Client: The target is Escherichia coli (4S)-4-hydroxy-5-phosphonooxypentane-2,3-dione isomerase: MHVTLVEINVHEDKVDEFIEVFRQNHLGSVQEEGNLRFDVLQDPEVNSRFYIYEAYKDEDAVAFHKTTPHYKTCVAKLESLMTGPRKKRLFNGLMP

The starting nanobody, numbered sequentially, is: QVQLVETGGGLVQPGGSLRLSCTASGFTFELWYMNWVRQAPGKGLEWLSRIGLSDDDIKYADSVKGRFTISRDNAKNTLYLQMNSLQPDDTAVYFCARGLDEDVDDLPLLGSWGQGTQVTVSS

Modelled complex:
Amino acid sequence: MHVTLVEINVHEDKVDEFIEVFRQNHLGSVQEEGNLRFDVLQDPEVNSRFYIYEAYKDEDAVAFHKTTPHYKTCVAKLESLMTGPRKKRLFNGLMP
Amino acid sequence: QVQLVETGGGLVQPGGSLRLSCTASGFTFELWYMNWVRQAPGKGLEWLSRIGLSDDDIKYADSVKGRFTISRDNAKNTLYLQMNSLQPDDTAVYFCARGLDEDVDDLPLLGSWGQGTQVTVSS
């Protein structure tokens, strides 16, 4: 099981736009057969800091996700919202 | 507004060397991972190299490892690619690109990039 935790920091005046961009990506992602989790999380103390907790059945499911329109649209809109690069960590999912 | 401008391309003989430069503006250059990619005639994009925020955060594609060296000068907002032992197969338009991720285990997610600079290796 492929698991990622992605930290994204956005400009403070772009928080509402980020949430809407990720609402659309979330809606598409949770319908993918190989997607097991797509949680969009906001830091309660820093409202411009977000975490995306994702889980997929295998590497083929991850590759499929990156071909989808909802992923590509999200990535295209995301660059202008961020204050720096995303911080991504990979895990082996042991006990879902 | 993010701007990236590549320079230093040209015509070179096989076995020769070139140094490409990429001048960045419109963002805090030192906070972002930077990449080189190329596109040969009639081919898709090929990722070549990435440099992160510290000197030991460098990665190369197998096709260029040992021949190409990526570096950056944060005081000048400039990214470099030193290309040695050039071969006809290195003929391409070369682009620098801003990396959207710090993750090193996958191919990097790329954002903005420049117009490119042509490198031609021919006798």

Consultant: Every structure and binding outcome here is a computed prediction, with no measurement behind it.

Client: What does E30Q+L31Q+D105T do? Of these binder residues, only L31 reaches the target, grazing its P85.

Consultant: It gives a slight predicted gain and becomes the current lead. Q31 brushes target T83 and P85, while Q30 and T105 make no lasting contact. Such light touches don't explain the gain.

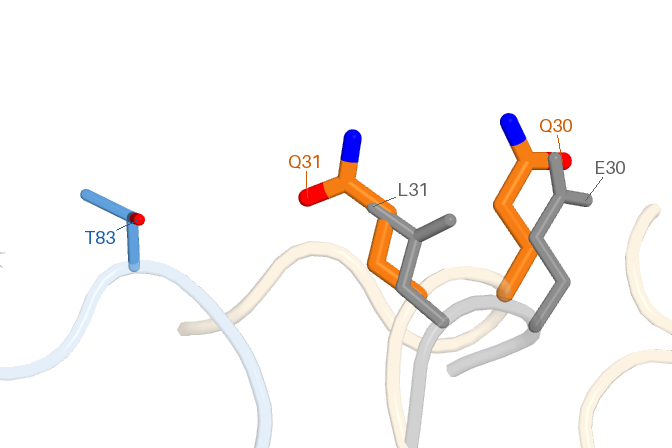
L31Q and E30Q are shown with target T83, with old side chains gray, new ones orange and target residues blue. These views use one predicted model apiece and draw its polar contacts as dashes; the text counts only contacts that most of the models share.

Client: And G99S+T105D+L109G? In CDR3, L109 rests against target V75, G99 grazes target P85, and T105 has no partner.

Consultant: The modelled interaction gets weaker. G109 gives up V75, although binder L100 picks it up, and S99 and D105 add nothing. Losing the leucine's hydrophobic contact may matter, but so may restricting the flexible backbone at 99.

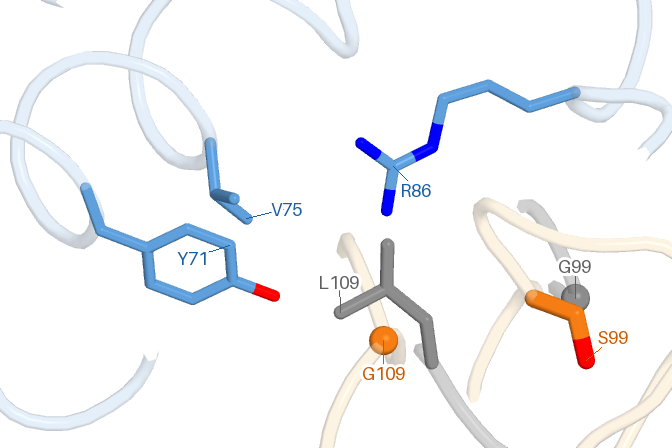
L109G and G99S appear with target Y71, V75 and R86.

Client: What about L110F+G111A? Binder L110 has no stable contact, and G111 just reaches target E79.

Consultant: That is a predicted loss. F110 brushes target V75, and A111 settles against target A76 and E79. However, binder E102 loses its contacts, including a backbone hydrogen bond with target R86. The loop may be trading one foothold for another.

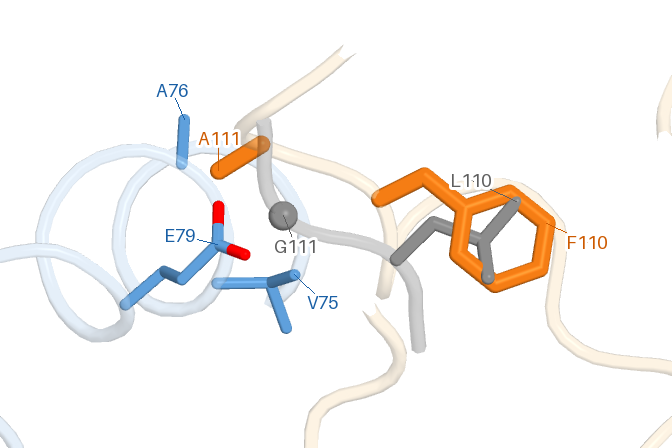
G111A and L110F are shown with target V75, A76 and E79, the old binder overlaid on the new pose.

Client: How does D101E+G111H fare? Binder D101 forms a salt bridge with target R86, and G111 skims target E79.

Consultant: It is predicted to be strongly deleterious. Yet E101 bridges to both R86 and K88 on the target, and H111 lies against the helix at V75, A76 and E79. These contacts don't explain the loss, though the larger side chains might strain the loop.

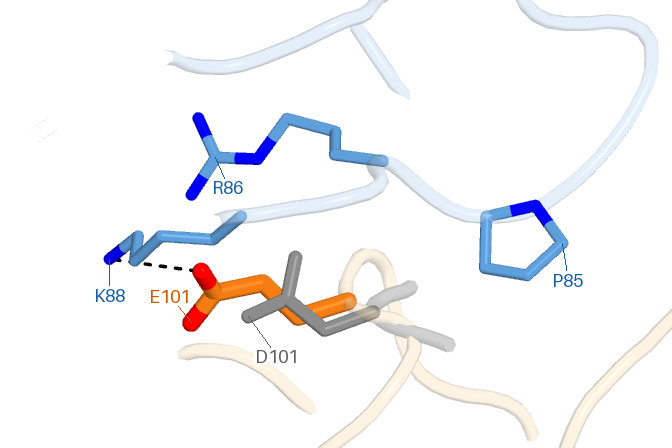
D101E is drawn with target P85, R86 and K88.

Client: And D101L+G111A, at those same positions facing target R86 and E79?

Consultant: The predicted loss is large, and the binder can't be placed reliably. Leucine cannot form a salt bridge with arginine, which is a plausible cost. Still, the previous variant kept the charge and also fared badly, so aspartate's short reach may matter too.

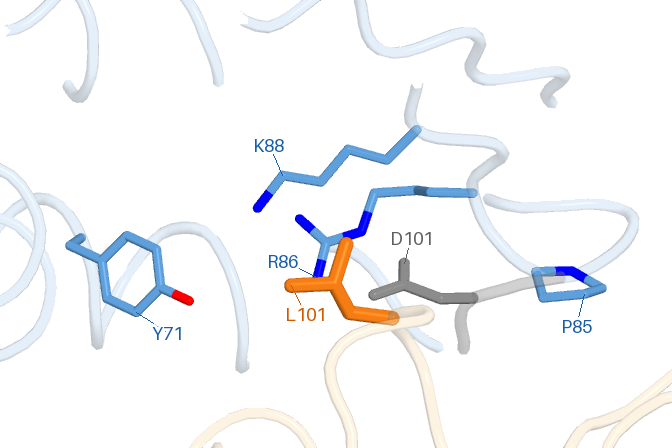
D101L appears with target Y71, P85, R86 and K88.

Client: What happens with Q31Y+G99S+G111T? All three old residues touch the target lightly: Q31 at T83 and P85, G99 at P85, and G111 at E79.

Consultant: The modelled interaction gets much weaker, leaving no trustworthy pose to read contacts from. Replacing two glycines could hinder the shape CDR3 needs, but the tyrosine can't be cleared of blame.

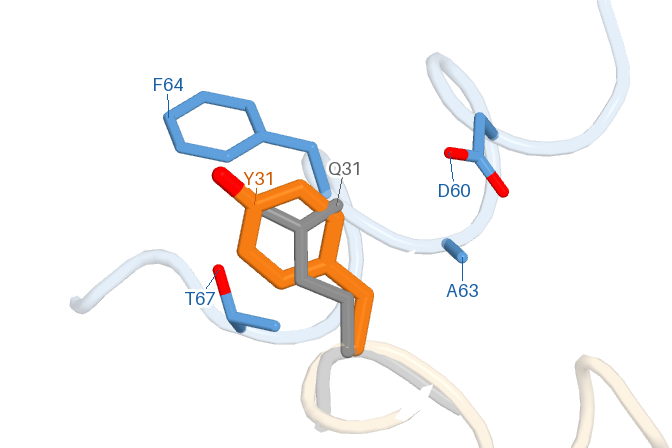
Q31Y is shown with target D60, A63, F64 and T67, the old binder overlaid on the new pose.

Client: How about P108A+G111A? Binder P108 has no lasting contact, while G111 grazes target E79.

Consultant: This variant is predicted to be beneficial and becomes the current lead. A108 brushes target Y71 and V75, and A111 rests on E79. Binder Y33 meets target P85, binder D103 forms a salt bridge with target K88, and binder D106 leans on target K66, while binder E102 lets go. Since G111A also appears in losing variants, removing the rigid proline may be what lets the loop settle.

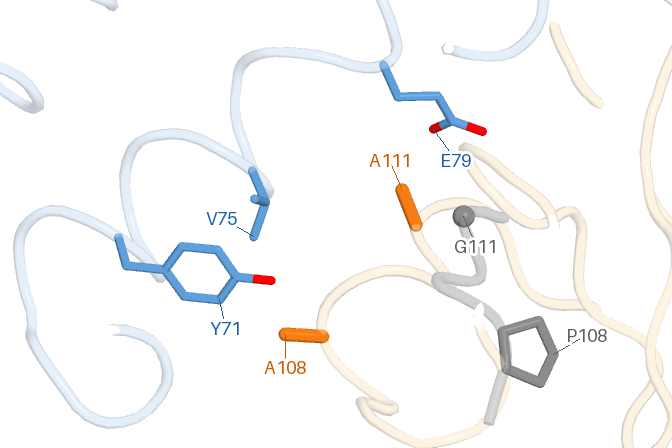
G111A and P108A are drawn with target Y71, V75 and E79.

Client: What of Q31E+G99S+L110F? In this lead, Q31 skims target P85 and the other two have no partner.

Consultant: It is predicted to be deleterious. The edited positions keep much the same contacts, but binder S112 loses its backbone hydrogen bond to target E79, even as binder L100 gains target V75 and L78. G99S has now accompanied three losses, which suggests that glycine suits the position, though no variant isolates it.

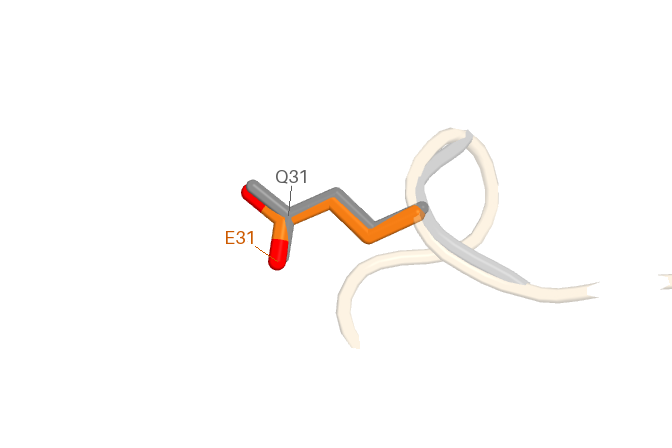
Q31E is shown with no target residue near enough to draw.

Client: And T105D+L107I+A111G? Binder T105 grazes target K66, L107 has no stable contact, and A111 sits against target E79.

Consultant: A slight predicted gain makes this the current lead. Neither D105 nor I107 engages the target, and G111 only skims E79, so the contacts offer no explanation. The alanine at 111 does appear dispensable.

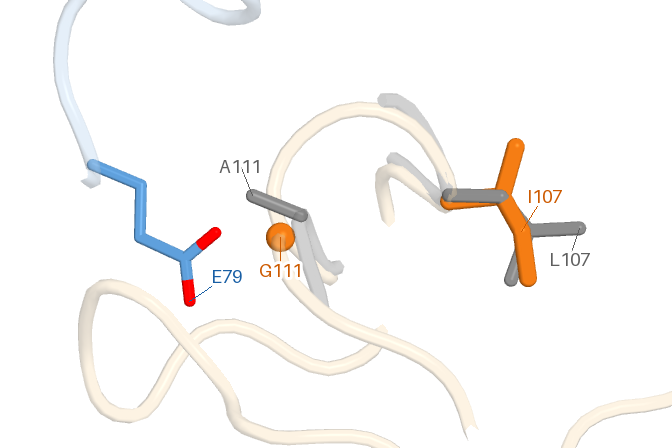
A111G and L107I appear with target E79.

Client: What does I58K+L109G+G111A give? I58, in CDR2, has no partner, L109 rests on target V75, and G111 brushes target E79.

Consultant: The modelled interaction gets slightly weaker. K58 finds no partner, A111 presses on E79, and G109 only grazes target Y71 and V75. Binder D106 loses a hydrogen bond to Y71, a cost that new packing by binder L100 and D101 may partly offset.

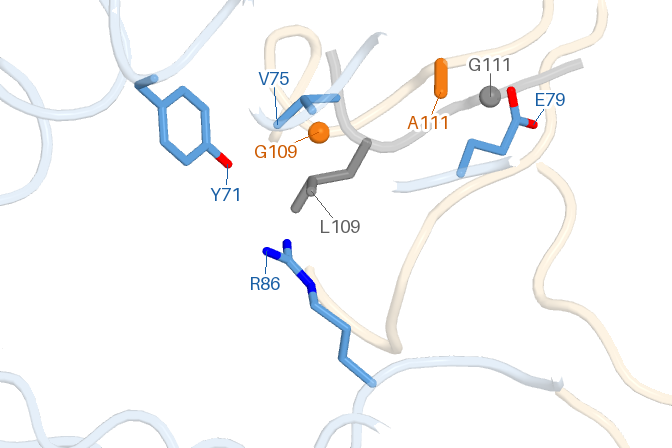
L109G and G111A are shown with target Y71, V75, E79 and R86.

Client: And F29V+V104T+L109G? Of these, only L109 contacts the target, at V75.

Consultant: That is predicted to be neutral, so the current lead stays. G109 again skims target Y71 and V75, while binder L53 reaches target P85 and binder D101 adds a salt bridge to target K88. These may compensate, and the leucine at 109 doesn't seem essential.

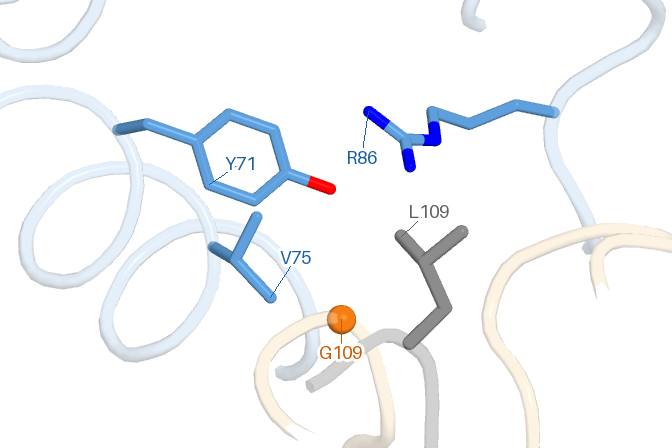
L109G is drawn with target Y71, V75 and R86.

Client: How about R98K+D101W? Both old residues form salt bridges, R98 with target E79 and D101 with target R86.

Consultant: A large predicted loss follows, with no dependable pose. Tryptophan puts uncharged bulk where an acid met R86, and lysine, though positive, lacks arginine's broad hydrogen-bonding group. Either could be responsible.

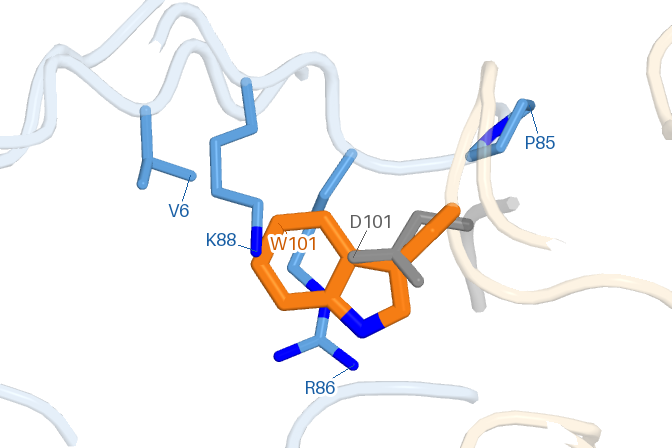
D101W appears with target V6, P85, R86 and K88.

Client: What about W32N+A108L? W32, in CDR1, lies across target M82, G84 and P85, and A108 brushes target Y71 and V75.

Consultant: The pair is predicted to be strongly deleterious, and the binder's placement becomes uncertain. Small, polar asparagine probably can't cover that target loop as tryptophan's flat rings do. Leucine at 108 might also crowd the helix.

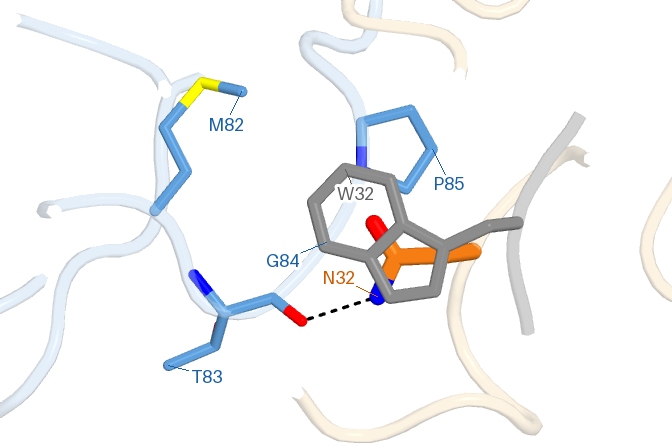
W32N is shown with target M82, T83, G84 and P85.

Client: And Q31K+L110F? Binder Q31 grazes target T83 and P85, while L110 has no lasting contact.

Consultant: The modelled interaction is essentially unchanged, and the current lead stands. K31 skims P85 and F110 finds no partner. Binder W32 gains target T83 and binder D101 bridges to target K88, perhaps balancing the loss of binder S112's backbone hydrogen bond to target E79.

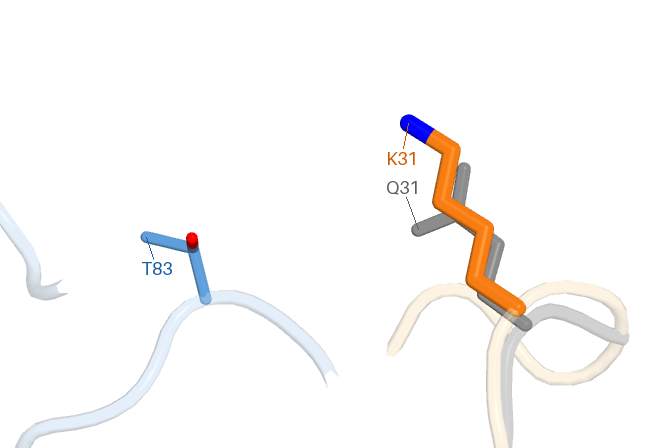
Q31K is drawn with target T83.

Client: Which design comes out best overall?

Consultant: The one carrying E30Q+L31Q+L107I+P108A, with positions 105 and 111 back at their starting residues. Its predicted gain over the start is large, and its interface is modelled with moderate confidence. Its sequence is: QVQLVETGGGLVQPGGSLRLSCTASGFTFQQWYMNWVRQAPGKGLEWLSRIGLSDDDIKYADSVKGRFTISRDNAKNTLYLQMNSLQPDDTAVYFCARGLDEDVDDIALLGSWGQGTQVTVSS

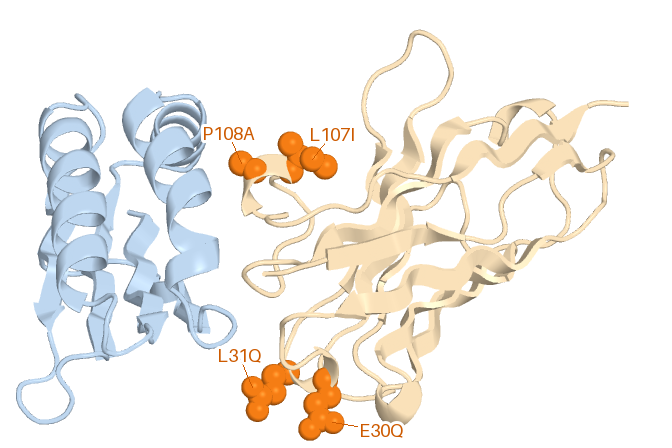
The whole final complex shows the target in pale blue, the binder in pale orange and side chains that differ from the start as orange spheres.

Client: So what does this target want from a binder?

Consultant: The predictions favor aromatic and hydrophobic cover for the target loop from M82 to R86. Binder W32 and Y33 meet at P85, while L100 lies against M82 and hydrogen-bonds to R86, backbone to backbone. Around that, they favor complementary charges and hydrogen bonds: binder R98 and S112 for target E79, a short acid at binder 101 for target R86, binder D103 for target K66 and K88, and binder D106 for target K66 and Y71.

Beside the target helix, they lean toward alanine at binder 108. L109 covers target V75 but can sometimes be spared, and binder 31 and 110 tolerate some change. They disfavor replacing binder W32, D101 or G99, or putting anything larger than alanine at 111, although each warning rests on combined edits. Extra contacts alone don't ensure a predicted gain.